# Mutations in a minibinder against an MqsA-type zinc finger protein

A phenylalanine stood out at the binding site, on a target strand close to cysteine-bearing loops. The target was a bacterial MqsA-type zinc finger domain-containing protein, and its partner was a 64-residue minibinder. Structures and binding outcomes were all computed, not measured.

Target sequence: MKYIDEKCAVCGGQMIEKKVEKLLRGGKNMASVNVTAEVCLHCGERFYSPQIIERFEEIELELEREKTQNFQMVGHAFQIAF

Starting binder: MKVEIRREGDIFIVKFFESPDSETPILMIEIPMSALEEDPDELREVIERWEERAERMIERVLGQ

Here is the predicted structure of the unmutated complex.
């Protein structure tokens, strides 16, 4: 669904809808989500619709509150002391 | 309209809020820092263009 019918605000390039990966952080947790965004073919500027933004904020809150029982674990992150 | 800018790695994340009291942004964009190499003031110009677009979006979604 196209929210903005205009060219890239950075370079004037063509904007297209495509599926992208977004990393979200909440508290000590991180998650990867795939969403549809509008992306500039030339410079990579991304635009997220209001509906997608609302979902991001919900996920970030769930991550912060550790309400992740329905999320699929895909790996581990480590803290390294130097 | 309130605009928040932060850097995350090699990108600028820009969030636009309808009013200073809004808790949820109405628009979020990501701009690769490499896209702005020729003009350090270009970020301000890009944000201004998006502010104009965001105002038009508010009019369409919320009516007149």
């Amino acid at each position: 669904m196209k929210y903005i019918d205009e060219k890239c605000a950075v370079c004037g390039g063509q904007m297209i809808e495509k599926k992208v990966e977004k990393l979200l952080r909440g508290g000590k947790n991180m998650a990867s989500v795939n969403v549809t965004a509008e992306v500039c073919l030339h410079c990579g500027e991304r635009f997220y619709s209001p509906q997608i933004i609302e979902r991001f904020e919900e996920i970030e809150l769930e991550l912060e509150r550790e309400k992740t029982q329905n999320f699929q674990m895909v790996g581990h992150a480590f803290q390294i002391a130097f | 309209m309130k605009v928040e800018i932060r850097r995350e790695g090699d990108i600028f994340i820009v969030k636009f809020f309808e009013s200073p009291d809004s808790e949820t942004p109405i628009l979020m964009i990501e701009i690769p820092m490499s896209a702005l190499e020729e003009d350090p003031d270009e970020l301000r110009e890009v944000i201004e263009r998006w502010e104009e677009r965001a105002e038009r979006m508010i009019e369409r979604v919320l009516g007149q």

The binder initially paired its third strand with target R46 and Y48, on either side of that phenylalanine, F47, and laid its helix along the target's N-terminal loop. Each mutant was made from the best design so far, and its mutations were discarded unless described as kept.

## I to G at position 29, I to V at position 31

On the binder's third strand, I29 rested on target F47, and I31 grazed target V10 and E45. In this mutant, predicted recognition of the target was far poorer. G29 hardly reached the target, V31 met target V10, and binder E30 lost its salt bridge to target R46. Glycine may have destabilized the pairing strand, although neither mutation was tested alone.

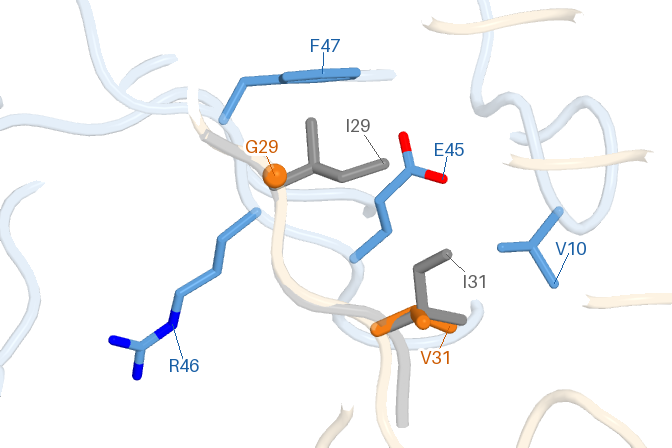
I to G at position 29 and I to V at position 31, with old side chains gray, new ones orange, and target V10, E45, R46 and F47 blue. These views use one predicted model apiece and draw its polar contacts as dashes; some don't hold up in repeat predictions, and the text doesn't count them.

## E to L at position 42, R to N at position 53

In the binder's helix, E42 brushed target V10. R53 lay against target E6 and A9, forming a salt bridge with E6 and a hydrogen bond to the target's K7 backbone. On this prediction, the mutations would make binding weaker. L42 remained peripheral and N53 held no lasting contact, probably because asparagine lacks arginine's reach and charge.

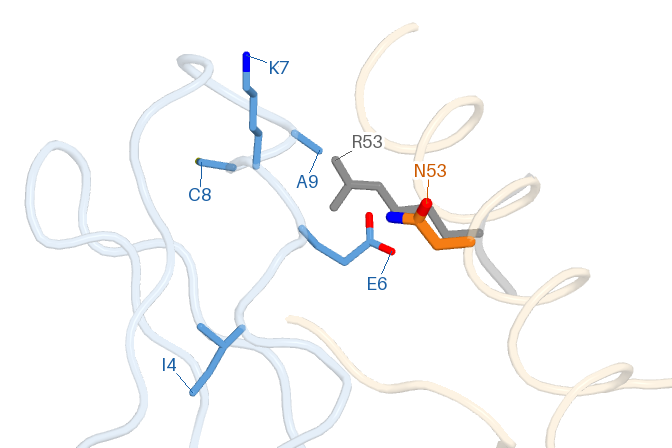
R to N at position 53, beside target E6, K7 and A9.

## E to D at position 8, R to F at position 49

Binder E8, on the first strand, formed a salt bridge with target K22, while helix residue R49 touched target A9 and hydrogen-bonded to its backbone. The modeled mutant seemed to bind far less strongly than the starting design. D8 only skimmed target R25. F49 still touched target A9, but the backbone hydrogen bonds from binder positions 49 and 53 disappeared. A phenyl ring cannot donate such a bond, which may have loosened the helix's hold.

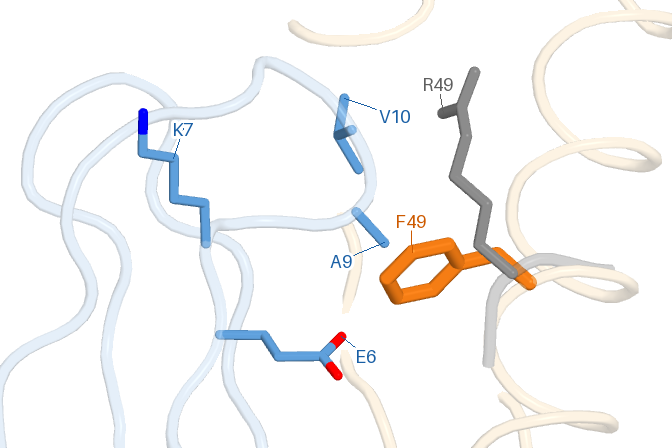
R to F at position 49, near target K7, A9 and V10.

## F to V at position 16, E to D at position 30

Binder F16, on the second strand, had no stable target contact. Third-strand E30 formed salt bridges with target K22 and R46, paired with the R46 backbone and hydrogen-bonded to target Y48. Predicted binding by this mutant surpassed that of the starting design, and both mutations were kept.

V16 stayed out of the interface, and D30 retained all those interactions except the R46 salt bridge. Binder M28 gained target F56, while binder I29 shifted from target F47 to E45. The shorter acid may have let the strands settle better, though an indirect effect of V16 was also possible.

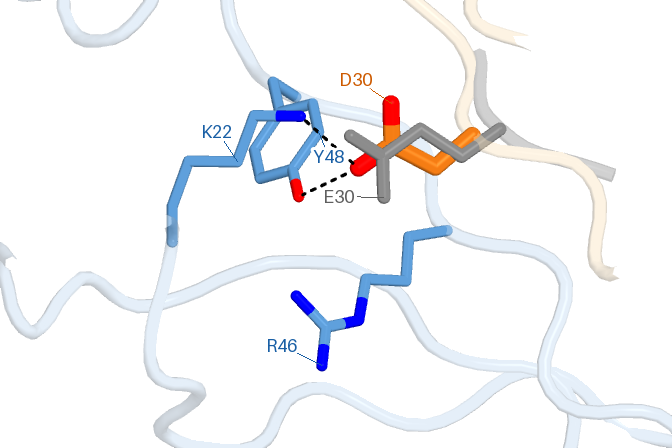
E to D at position 30, with target K22, R46 and Y48.

## E to Y at position 8, P to M at position 32

Binder E8 now lacked a steady partner, and P32, on the third strand, sat against target G44. Modeling suggested that the mutations greatly loosened binding relative to the best design so far. The mutant could not be placed reliably, so no contacts explained the result. Possibly a compact, rigid proline suited that spot better than a long methionine.

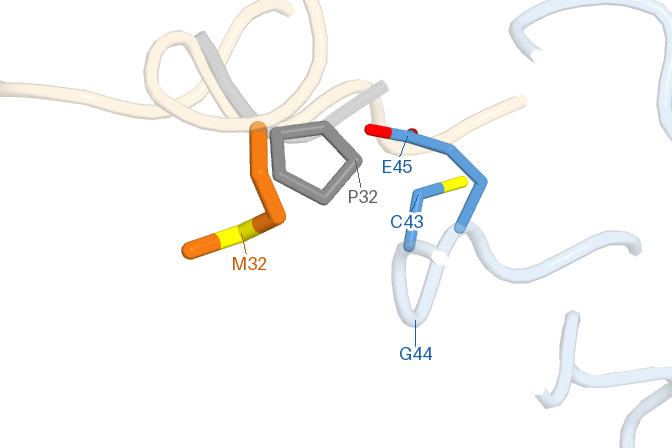
P to M at position 32, beside target C43, G44 and E45.

## T to K at position 24, R to H at position 53

Binder loop residue T24 lightly touched target I53, E54 and E57. Binder R53 contacted target I4, E6 and A9 and bonded to the K7 backbone. The mutant's computed affinity was seemingly far lower than that of the best design so far. K24 gained a salt bridge to target E54, but H53 retained only target A9, which binder V46 and R49 lost. Weaker anchoring of the helix probably outweighed the new charge pair.

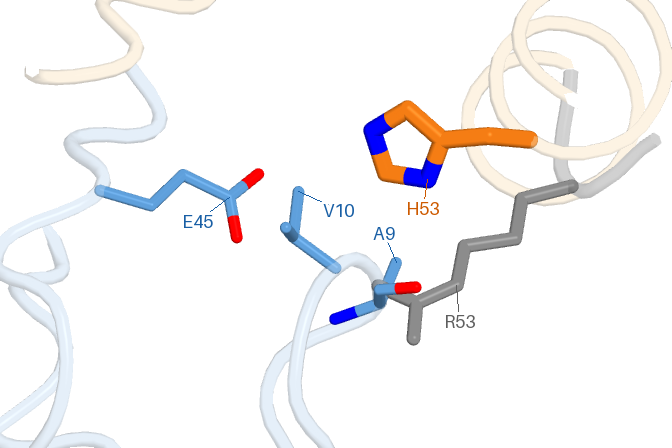
R to H at position 53, with the old binder laid onto the new pose near target A9, V10 and E45.

## P to T at position 32, R to E at position 53

Binder P32 leaned on target G44, and R53 spanned the target loop from I4 to A9. Predicted recognition of the target was much poorer in this mutant. No dependable arrangement of the complex emerged. Repulsion between the new glutamate and target E6 was a plausible cause, but losing the proline could also have mattered.

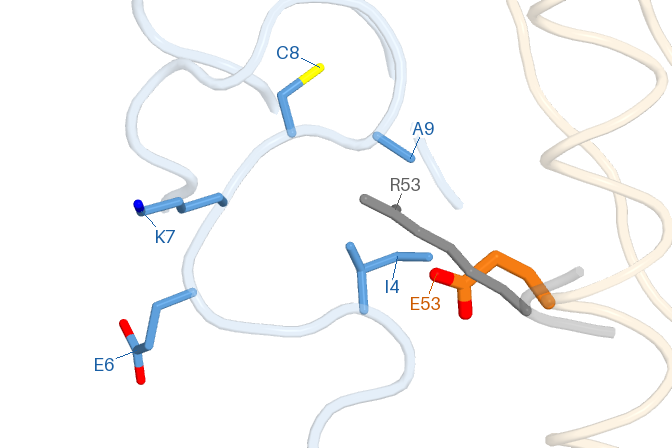
R to E at position 53, with target I4, E6, K7 and A9.

## I to A at position 29, V to A at position 46

Binder I29 contacted target E45, while V46 in the helix covered target A9 and V10. On this prediction, the two alanines would weaken binding. A29 made only glancing contacts and A46 lost target A9, although binder I31 and R49 gained contacts with target V10. Reduced nonpolar coverage of the loop may have been costly, but the mutations were not separated.

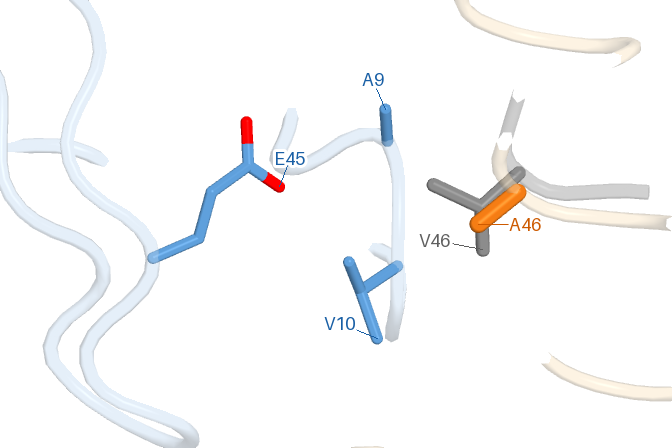
V to A at position 46, near target A9, V10 and E45.

## E to D at position 8, I to V at position 29

Binder E8 had no persistent contact, and I29 lay against target E45. It seemed from the model that this mutant bound more strongly than the best design so far, and both mutations were kept. D8 formed a salt bridge with target R25, while V29 preserved the E45 contact. The new charge pair may have helped, as may valine's preference for strands. The earlier loss with D8 and F49 now looked more likely to reflect F49.

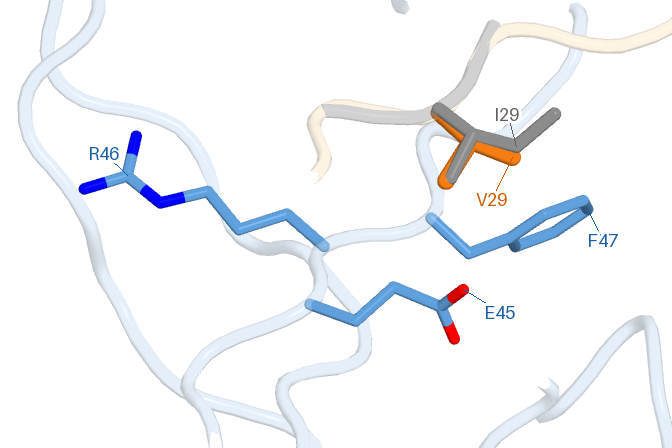
I to V at position 29, beside target E45, R46 and F47.

## I to V at position 26, D to F at position 30

On the binder's third strand, I26 grazed target P50 and I53, and D30 engaged target K22, R46 and Y48. Modeling suggested that the mutations sharply loosened binding. The binder's placement was too uncertain to assign contacts. Phenylalanine could supply neither the salt bridge to target K22 nor the side-chain hydrogen bond to target Y48, a likely reason.

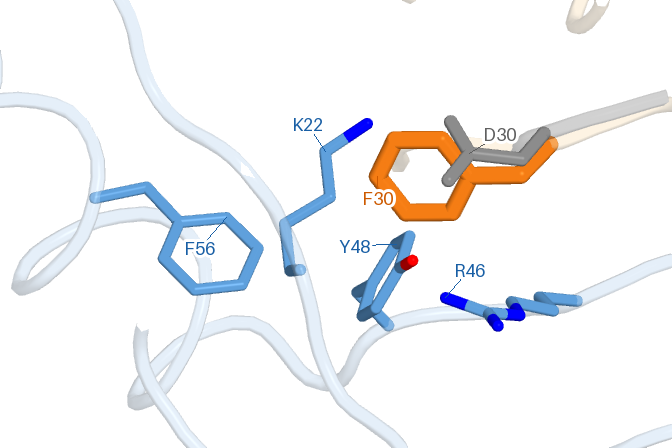
D to F at position 30, laid onto the earlier design's pose with target K22, R46, Y48 and F56.

## V to N at position 46, R to A at position 53

Binder V46 covered target A9 and V10, and R53 held target E6, A9 and the K7 backbone. Predicted affinity appeared far lower than that of the best design so far. N46 lost steady contact, A53 touched only target A9, and binder R49 and W50 released target A9 and I4, respectively. Removing both a nonpolar contact and a charged anchor probably displaced the helix.

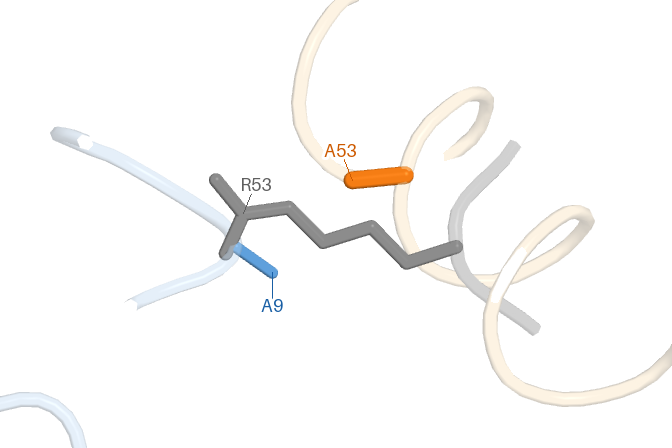
R to A at position 53, with the old binder laid onto the new pose near target A9.

## K to R at position 15, D to Y at position 30

Binder K15, on the second strand, formed a salt bridge with target E57, while D30 bonded to target K22, R46 and Y48. In this mutant, computed recognition was far poorer. No trustworthy pose was obtained. As with phenylalanine, a bulky ring at position 30 probably suited its polar surroundings badly, though R15 may have contributed.

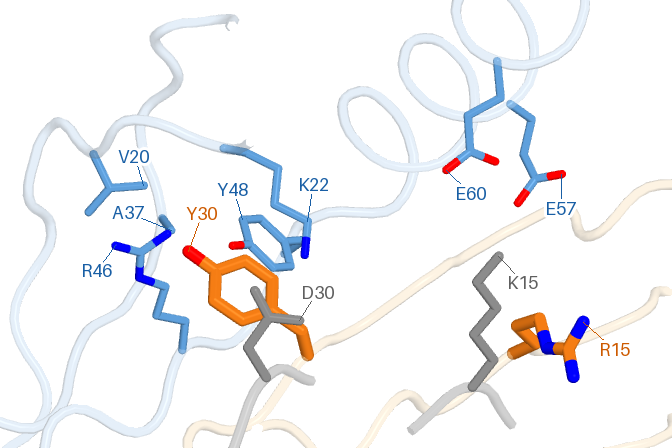
D to Y at position 30 and K to R at position 15, laid onto the earlier design's pose with target K22, R46, Y48, E57 and E60.

## R to N at position 56, R to K at position 60

Toward the end of the binder's helix, R56 formed a salt bridge with target E6, and R60 brushed target Y3. On this prediction, the mutations would leave binding about the same, and they were not kept. Neither new residue held a contact. The lost salt bridge may have been dispensable because binder R53 also paired with target E6.

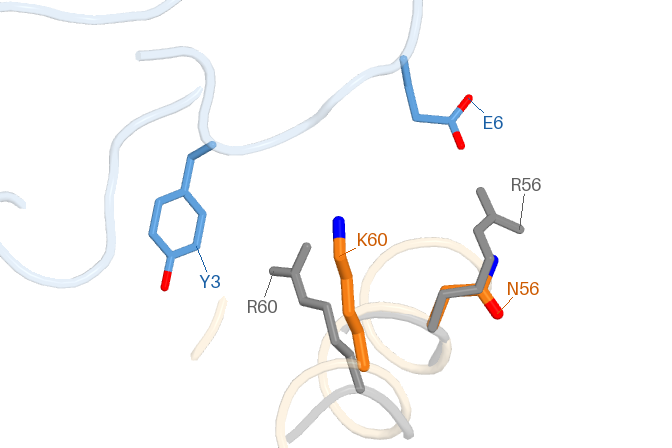
R to N at position 56 and R to K at position 60, near target Y3 and E6.

## V to F at position 46, R to Y at position 60

Binder V46 sat on target A9 and V10, whereas R60 scarcely reached target Y3. The modeled mutant seemed to bind much less strongly than the best design so far. F46 retained only target V10 and Y60 met target E6, while binder R49 lost target A9 and binder W50 lost target I4. The large ring at position 46 may have pushed the helix out of place.

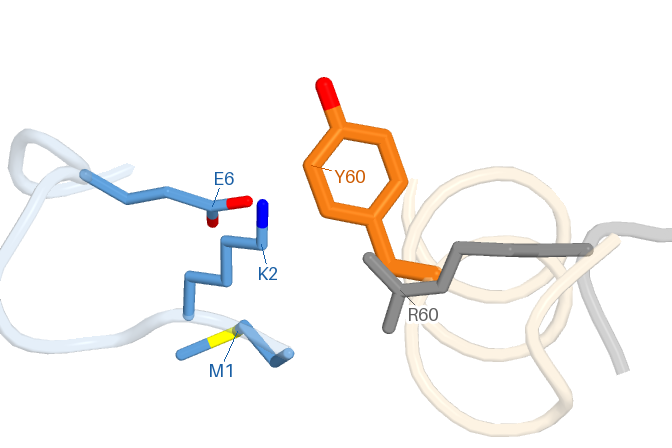
R to Y at position 60, with the old binder laid onto the new pose near target M1, K2 and E6.

## R to F at position 49, R to V at position 60

Binder R49 touched target A9 and bonded to its backbone, and R60 skimmed target Y3. Predicted binding by this mutant trailed far behind that of the best design so far. F49 touched A9 without the hydrogen bond, and V60 had no steady partner. Binder W50 lost its bond to target E45, and binder R53 and R56 lost contacts with target E6. The arginine at position 49 may thus have helped position its neighbors.

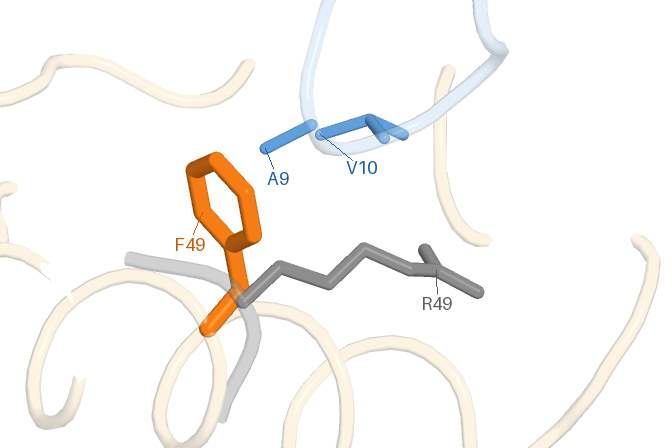
R to F at position 49, beside target A9 and V10.

## R to K at position 49, R to L at position 56

Binder R49 held the backbone of target A9, and R56 paired with target E6. The modeled complex suggested that the mutations greatly loosened binding. K49 merely grazed target A9 and V10, L56 grazed target I4, and binder W50 lost its contact with I4 and its bond to target E45. Since replacing R56 had been tolerated before, position 49 probably needed the guanidinium group as well as positive charge, although leucine may have carried its own cost.

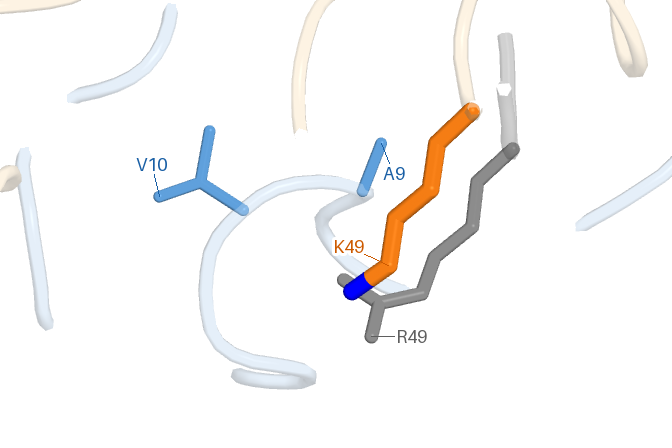
R to K at position 49, with target A9 and V10.

## A to L at position 35, V to F at position 46

Binder loop residue A35 abutted target C43, and V46 covered target A9 and V10. Seemingly, the mutant's computed affinity was far lower than that of the best design so far. L35 still touched C43, but F46 held only V10. Binder R49 lost target A9, while binder R53 bonded to the target backbone at A9 and V10. This again suggested a helix shifted by bulk at position 46.

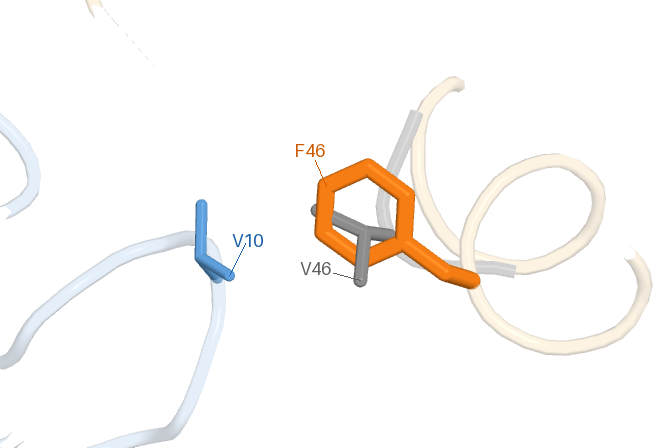
V to F at position 46, with the old binder laid onto the new pose near target V10.

## V to A at position 29, W to Y at position 50

Binder V29 touched target E45. Helix residue W50 lay against target I4, A9, E45 and F47 and hydrogen-bonded to E45. In this mutant, predicted recognition surpassed that of the best design so far, and both mutations were kept.

A29 only skimmed target E45 through Y48. Y50 retained target A9, F47 and the E45 hydrogen bond. Binder I31 gained target V10, while R49 kept only its hydrogen bond to target A9. The smaller side chains may have fitted together more snugly, but neither could be credited alone. Alanine at position 29 had earlier accompanied a loss, so its partner mutation or background probably mattered.

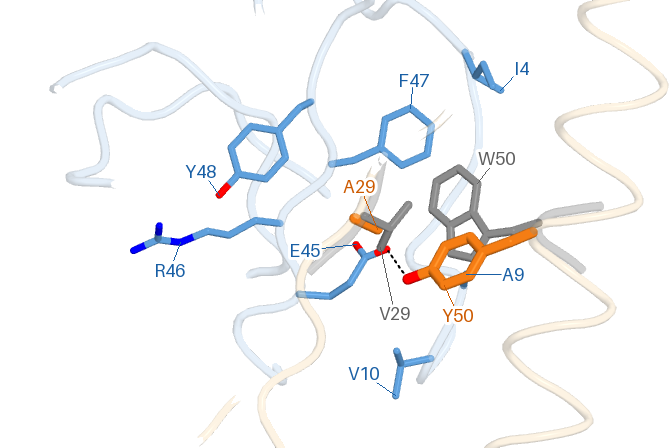
W to Y at position 50 and V to A at position 29, with target I4, A9, V10 and E45 through Y48.

## The resulting design and what the target favored

This last mutant was the best overall, carrying D8, V16, A29, D30 and Y50. It was predicted to bind far better than the starting design, with a confidently modeled interface.

Final binder: MKVEIRRDGDIFIVKVFESPDSETPILMADIPMSALEEDPDELREVIERYEERAERMIERVLGQ

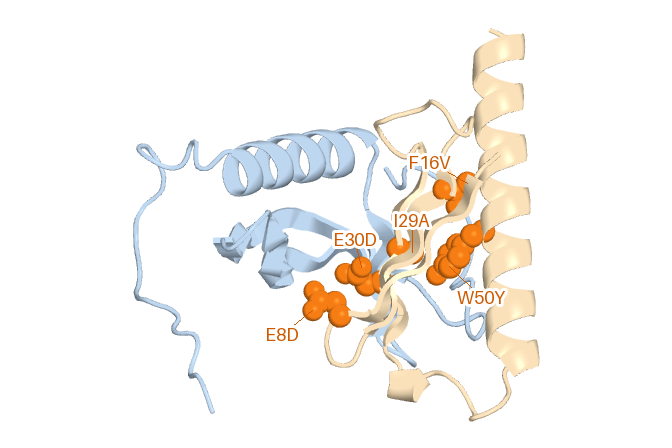
The final complex, with the target pale blue, the binder pale orange and side chains that differ from the start as orange spheres.

The predictions favored a binder strand paired through M28 and D30 with target Y48 and R46, with a short acid at position 30 facing target K22. Nonpolar binder residues P25, L27, I31 and P32 supplied surrounding contacts. Charges matched at the edges, where binder D8 met target R25 and binder K15 met target E57 and E60.

On the binder's helix, the predictions favored a compact hydrophobic valine at position 46, arginines at 49 and 53 to bond with the target loop's backbone, and an aromatic hydrogen-bond donor at 50 between target A9, E45 and F47. Positions 56 and 60 tolerated polar replacements, and strand position 29 could be small.

Because mutations came in pairs, individual effects remained inferences. With that caution, the predictions argued against glycine at binder position 29, aromatic rings at 30 or 46, alanine or asparagine at 46, and replacement of P32, R49 or R53.